The target is a carrier domain-containing protein from Streptomycetaceae, possibly just one domain of it. Its site combines helices and loops, with exposed leucines and a tyrosine among serines and charged side chains.

Target sequence: MTAPAPTPASVARLVERATDGRLAAAELMDSTEPLAALGVSSLSLLRLADSLESEYGVLIDLGDRALYTEGLAGLTARVRALAAEGTE

Starting design, a 63-residue helical minibinder: SSDAERRYYENLFDDVEELFSTDELEDLLREIAGDDGDDERVAYLRNKMEKMYPVLVKLLESA

Here is the predicted structure of the unmutated complex.
């Protein structure tokens, strides 16, 4: 079974999980702020990256500047692009 | 480019620096790695986290 394509909602749920529920997915869906502006810790970002890699079969580079300057929508777009690169 | 933007990059940088200075980092990385966490998996996660340093430095320099 292939994983469903990343959506803002599915990525937001992974962010919520990575923060142990401190950031609710619904709050993320209503925000355009970068995750760092919402108070996501470095450990939570690592957990998020690991979850995204496991869920979507992608490689997340925590040195990517876009992860820090873009919010949920930008992150989702990045993950979708990475997942598309993995298909032949 | 704002004081708020600079502040949250500073908070994140300080957070990374604190994690690398504690004795707890290895245990935290193994927790994330899960039941199948071996030394290679922990090293992978550690390397991934190390990539945050140079990007946060550059973001702070730009802020």
């Amino acid at each position: 079974m292939t994983a469903p394509a990343p959506t803002p909602a599915s990525v937001a749920r992974l962010v919520e999980r990575a923060t142990d529920g401190r950031l609710a997915a619904a709050e993320l869906m209503d925000s355009t702020e970068p995750l760092a502006a919402l108070g996501v810790s470095s450990l939570s970002l690592l957990r998020l990256a690991d979850s995204l890699e496991s869920e979507y079969g992608v490689l997340i580079d925590l040195g990517d500047r876009a992860l820090y300057t873009e919010g949920l929508a930008g992150l989702t777009a990045r993950v979708r692009a990475l997942a598309a690169e993995g298909t032949e | 480019s704002s004081d708020a933007e600079r502040r949250y990059y500073e908070n994140l940088f300080d957070d990374v620096e604190e994690l690398f200075s504690t004795d707890e980092l290895e245990d935290l990385l193994r927790e994330i790695a899960g039941d199948d966490g071996d030394d290679e998996r922990v090293a992978y996660l550690r390397n991934k986290m190390e990539k945050m340093y140079p990007v946060l430095v550059k973001l702070l320099e730009s802020a």

All structures and binding effects here are computed, not measured. Edits are always to the binder, and target residues are labelled as such.

## Mutant 1

Leu12Glu + Leu19Val + Leu45Gln + Met49Asp is predicted to bind far more weakly than the start. No reliable complex emerges, leaving only the old contacts as clues. Binder Leu12, Leu45 and Met49 each lie against a target leucine, so making them charged or polar probably spoils a hydrophobic contact surface.

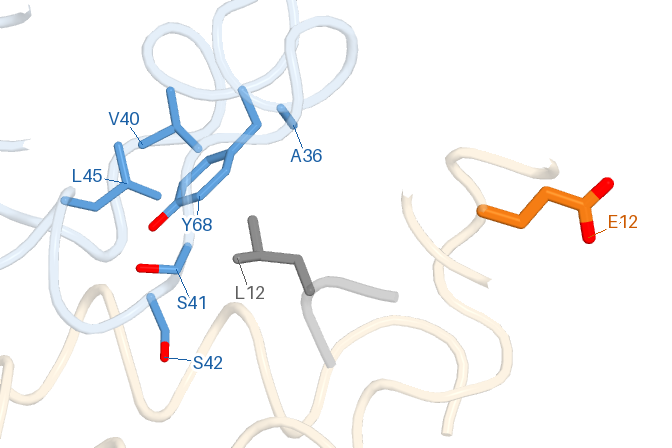
Leu12Glu, old side chain gray and new orange, with target residues including Ser42, Leu45 and Tyr68 in blue. Only one of the repeated predictions is pictured each time, with dashes for its possible hydrogen bonds; the text counts only contacts that most of the models share.

## Mutant 2

Arg41Lys + Tyr44Arg + Val55Thr scores below the start. Lys41 keeps the salt bridge to target Asp50, and Thr55 keeps its packing while adding a hydrogen bond to the target Gly63 backbone. Arg44, however, loses the tyrosine's packing and hydrogen bond with target Glu53. That loss may be the cost, as may the extra polarity at 55.

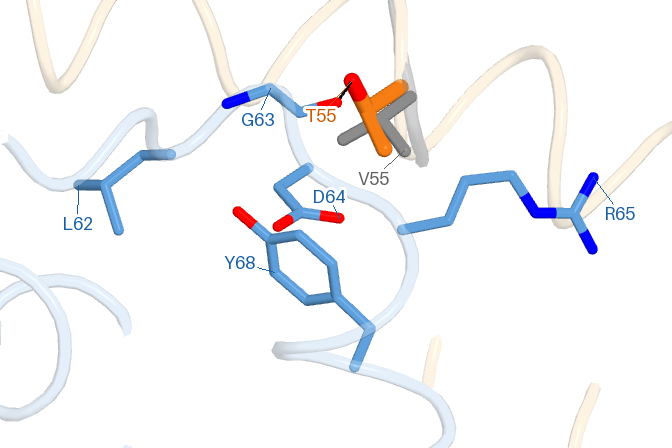
Val55Thr beside target Gly63, Arg65 and Tyr68.

## Mutant 3

With Arg41Leu + Lys48Arg + Leu59His + Ser62Arg, predicted binding is much weaker than for the start, and the binder's placement is uncertain. Leucine cannot keep the salt bridge to target Asp50. Arginine's broader head may also fit poorly where Lys48 reaches between target Leu46 and Leu62 to target Glu53 and the Ile60 backbone.

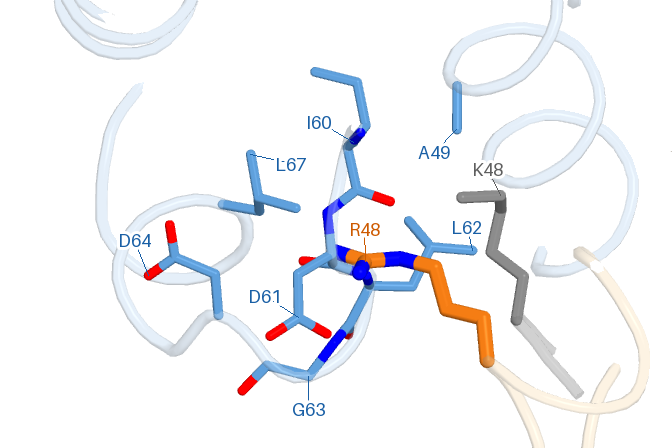
Lys48Arg near target Ile60, Asp61 and Leu62.

## Mutant 4

Leu12Tyr + Met52Ile + Val55Arg scores far below the start, with no dependable model of the complex. All three original side chains touch target Tyr68. Two bulkier residues and a β-branched one plausibly disrupt the fit around that ring.

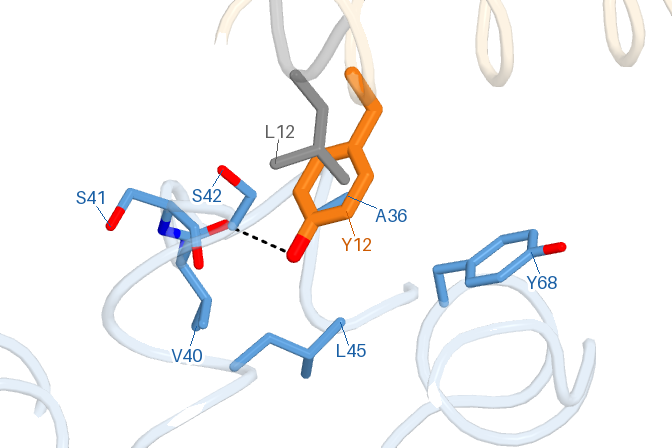
Leu12Tyr with target Ser42, Leu45 and Tyr68.

## Mutant 5

Leu29Met + Ile32Glu + Tyr44Trp + Lys51Arg is predicted to bind much more weakly than the start. The new contacts cannot be trusted, but Glu32 is a suspect: it puts an acid where isoleucine rests against target Leu43, Leu46, Arg47 and the similarly acidic Asp50.

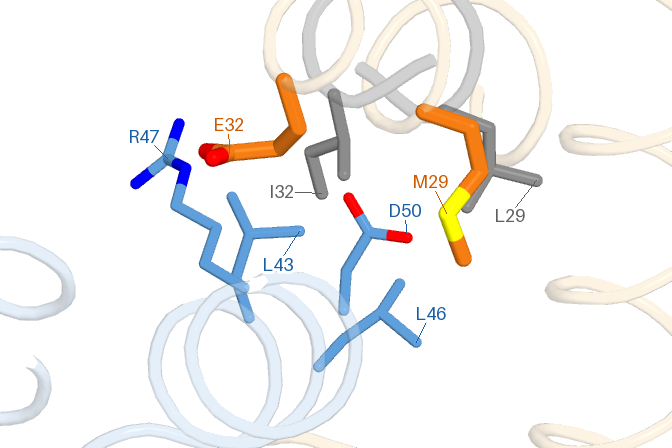
Ile32Glu and Leu29Met near target Leu43, Leu46, Arg47 and Asp50.

## Mutant 6

Val16Ala + Glu31Lys + Met49Leu scores about level with the start and is not kept. Leu49 covers target Ser42 and Leu46 as methionine does, while Val16 and Glu31 only graze the target to begin with, which may explain why little changes.

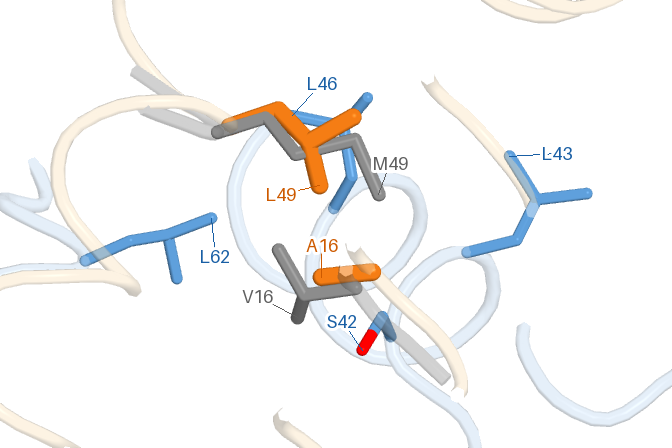
Met49Leu and Val16Ala by target Ser42, Leu43 and Leu46.

## Mutant 7

For Leu12Gln + Leu19Trp + Ile32Asn, predicted binding is far weaker than for the start. Gln12 hydrogen-bonds to the target backbone at Val40 and Ser42 but gives up packing with target Leu45 and Tyr68. Asn32 likewise trades its packing for a hydrogen bond to target Arg47, and Trp19 hardly engages. The new polar bonds apparently cannot replace the hydrophobic contact.

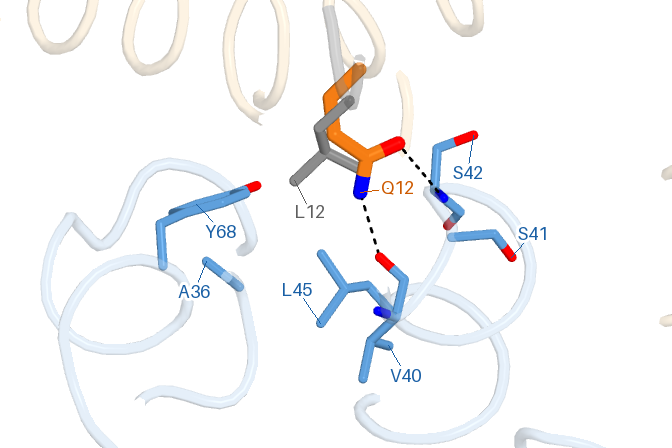
Leu12Gln among target Val40, Ser42, Leu45 and Tyr68.

## Mutant 8

Lys48Asn + Val55His + Leu59Trp scores far below the start. The shorter Asn48 still hydrogen-bonds to the target backbone, but loses the salt bridge to target Glu53 and the contact with target Leu46. His55 and Trp59 both come off target Tyr68. Either set of losses could matter.

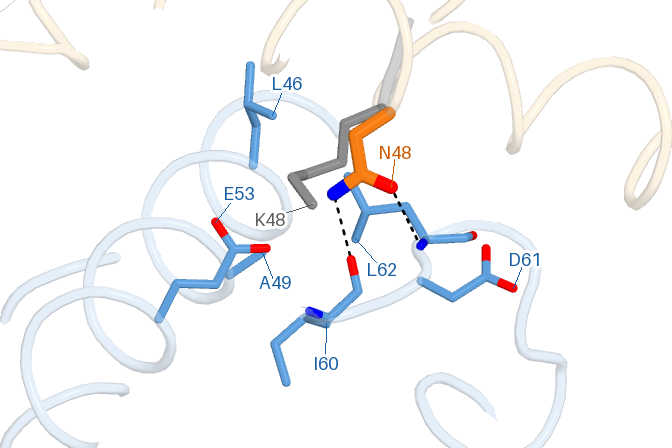
Lys48Asn with target Leu46, Glu53, Ile60 and Leu62.

## Mutant 9

Glu31Gln + Tyr44Leu + Leu59Arg is predicted to bind far more weakly than the start and finds no convincing docked arrangement. Leu44 cannot supply the hydrogen bond to target Glu53, and Arg59 would bring a positive charge next to target Arg65, probably repelling it.

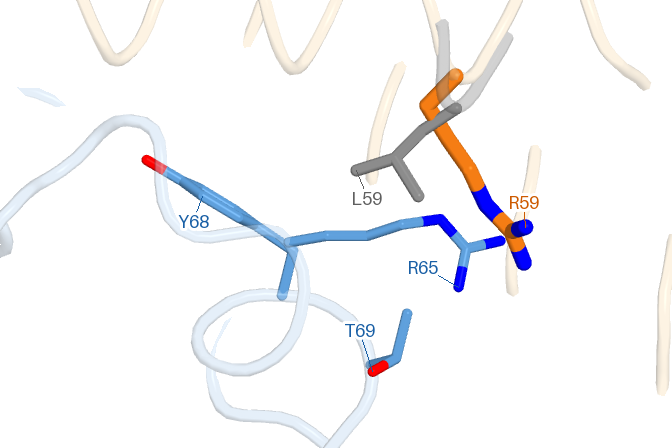
Leu59Arg beside target Arg65, Tyr68 and Thr69.

## Mutant 10

Tyr8Phe + Tyr9Val + Asp15Glu + Ser62Asp scores below the start. Phe8 stays on target Ala36 and Ala37, Glu15 keeps the hydrogen bonds to target Ser42, and Asp62 adds a salt bridge to target Arg65. Meanwhile, Val9 no longer reaches target Tyr68, and Ile32 leaves target Asp50. These mixed changes do not clearly explain the drop.

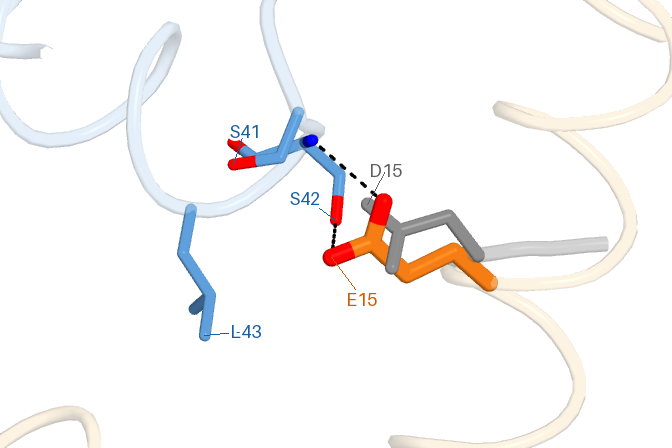
Asp15Glu next to target Ser41, Ser42 and Leu43.

## Mutant 11

Lys48Glu + Leu56Val + Ser62Ala gives weaker predicted binding than the start. Reversing the charge at 48 removes the salt bridge to target Glu53 and sets an acid near target Asp61, a likely penalty. The smaller Val56 also only brushes target Tyr68.

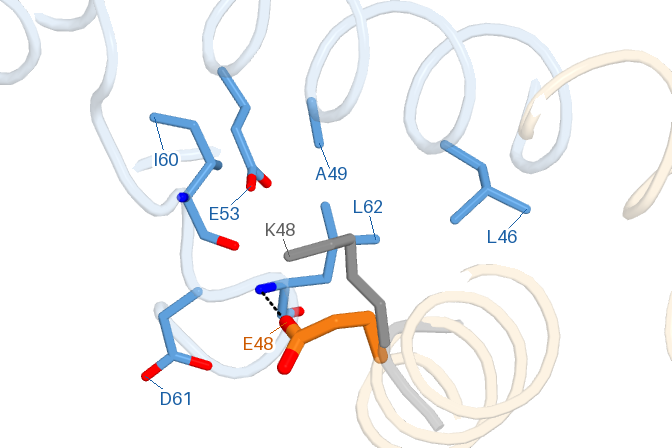
Lys48Glu near target Glu53, Asp61 and Leu62.

## Mutant 12

Arg41Lys + Met49Leu + Val55Thr + Leu59Met scores below the start. Lys41, Thr55 and Met59 retain their predecessors' partners, but Leu49 sits loosely here, and binder Tyr9 and Leu56 lose their packing with target Tyr68. Thinner coverage of that ring may be responsible, though no single edit can be blamed.

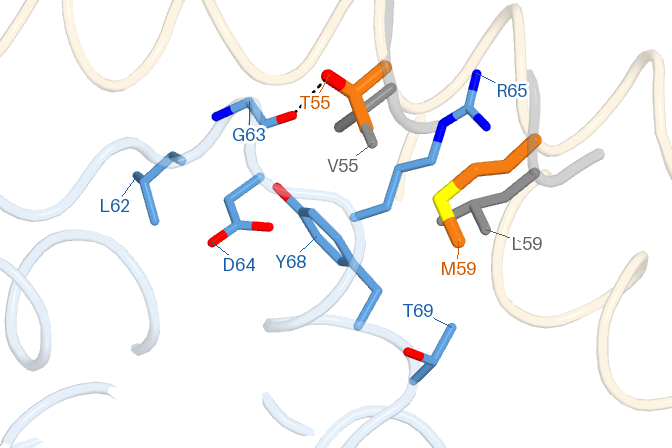
Val55Thr and Leu59Met with target Gly63, Arg65 and Tyr68.

## Mutant 13

Tyr9Leu + Val16Thr + Met49Leu is predicted to bind more tightly than the start, and all three edits carry forward into the best design so far. Thr16 adds a hydrogen bond to target Ser42, which valine only skims, and Leu49 preserves the packing on target Ser42 and Leu46. Leu9 largely withdraws from target Tyr68, while binder Tyr8 gains a hydrogen bond to that residue's backbone and packs against target Pro34. Since Met49Leu also appears in mutants 6 and 12 without a gain, the benefit may involve the first helix.

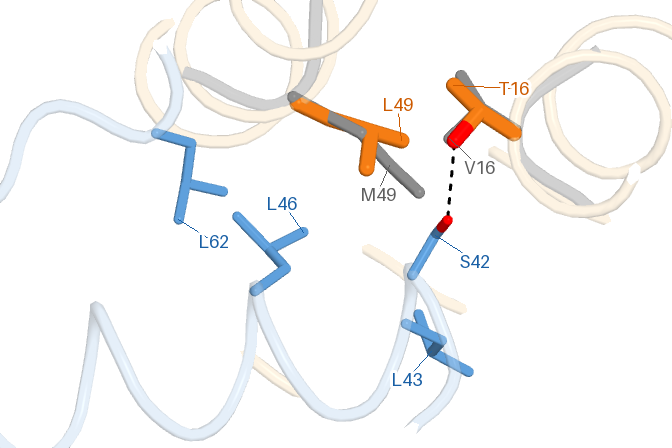
Met49Leu and Val16Thr by target Ser42, Leu43 and Leu46.

## Mutant 14

Tyr8Trp + Leu19Ala + Leu45Trp scores far below the best design so far. The binder shifts: Trp8 takes over target Leu45 and Tyr68 from binder Leu12, Ala19 loses target Ser42 and Leu43, and Trp45 settles against target Ala49, Asp50 and Leu62. The large rings seem to make their contacts at the expense of the existing fit.

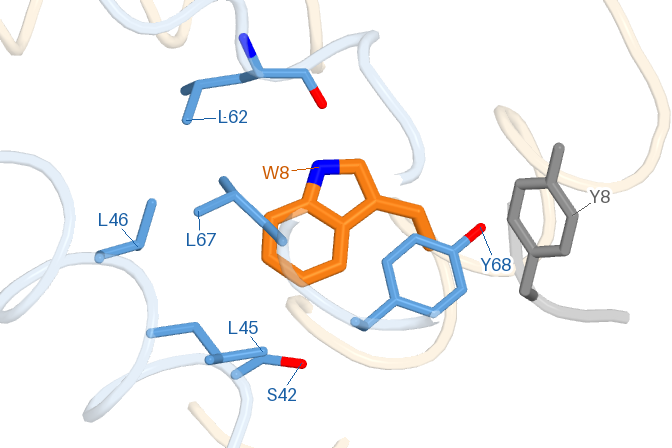
Tyr8Trp with target Leu45, Leu62 and Tyr68.

## Mutant 15

With Glu5Leu + Leu12Ala + Leu59Asn, predicted binding is much weaker than for the best design so far. No trustworthy pose results, but both replaced leucines flank target Tyr68, and small alanine and polar asparagine probably leave that patch poorly covered.

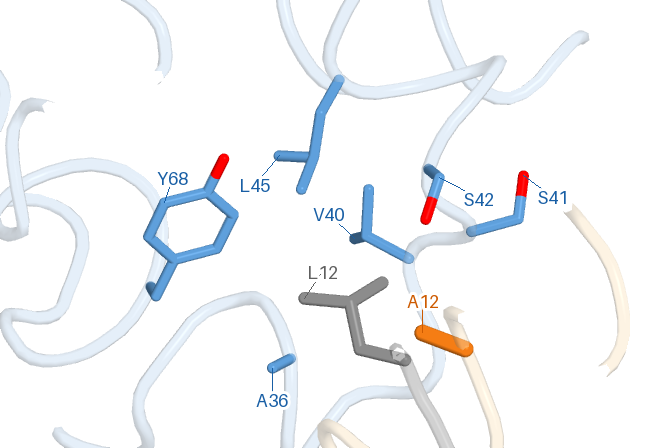
Leu12Ala near target Ser42, Leu45 and Tyr68.

## Mutant 16

Asp39Glu + Arg41Lys + Pro54Asp + Leu59Met is predicted to bind more tightly than the best design so far, and all four edits are kept. Lys41 maintains the salt bridge to target Asp50, Met59 still lies on target Arg65 and Tyr68, and neither 39 nor 54 holds a target contact. Elsewhere, Met52 gains packing with target Leu45, while Asp15 loses its hydrogen bonds to target Ser42 and binder Leu45 leaves target Leu46. The contacts do not explain the gain. Replacing proline may steady the third helix, but that edit is never tested alone.

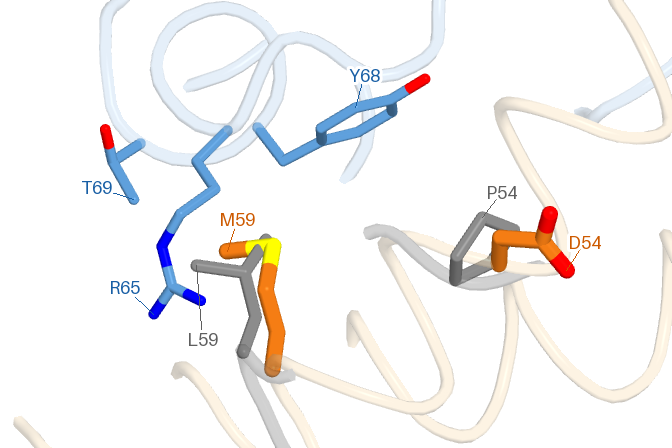
Leu59Met and Pro54Asp with target Arg65, Tyr68 and Thr69.

## The final design and what the predictions favor

The overall best is mutant 16, which scores above the start and carries Tyr9Leu + Val16Thr + Asp39Glu + Arg41Lys + Met49Leu + Pro54Asp + Leu59Met. Its interface is modelled with confidence.

Final sequence: SSDAERRYLENLFDDTEELFSTDELEDLLREIAGDDGDEEKVAYLRNKLEKMYDVLVKMLESA

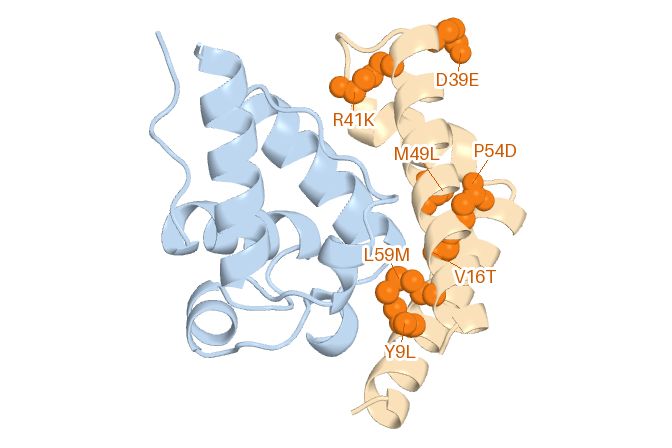
The final complex, target pale blue and binder pale orange, with side chains that differ from the start as orange spheres.

Because every mutant combines edits, preferences at single positions are inferences. The predictions favor medium-sized hydrophobic side chains at the centre: binder Leu12, Met52, Val55 and leucine or methionine at 59 around target Tyr68, with binder Leu19, Leu28 and Ile32 over target Leu43 and Leu46.

Around that core, they favor matched polar partners. Tyr8 hydrogen-bonds to the target Tyr68 backbone and Thr16 to target Ser42. Glu31 pairs with target Arg47, a positive residue at 41 with target Asp50, and binder Tyr44 and Lys48 both engage target Glu53.

They disfavor polar replacements at 12, 32 and 55, resizing Leu12, crowding the interface with tryptophans, and giving up Tyr44 or Lys48. An added hydrogen bond looks most useful when the hydrophobic core stays intact.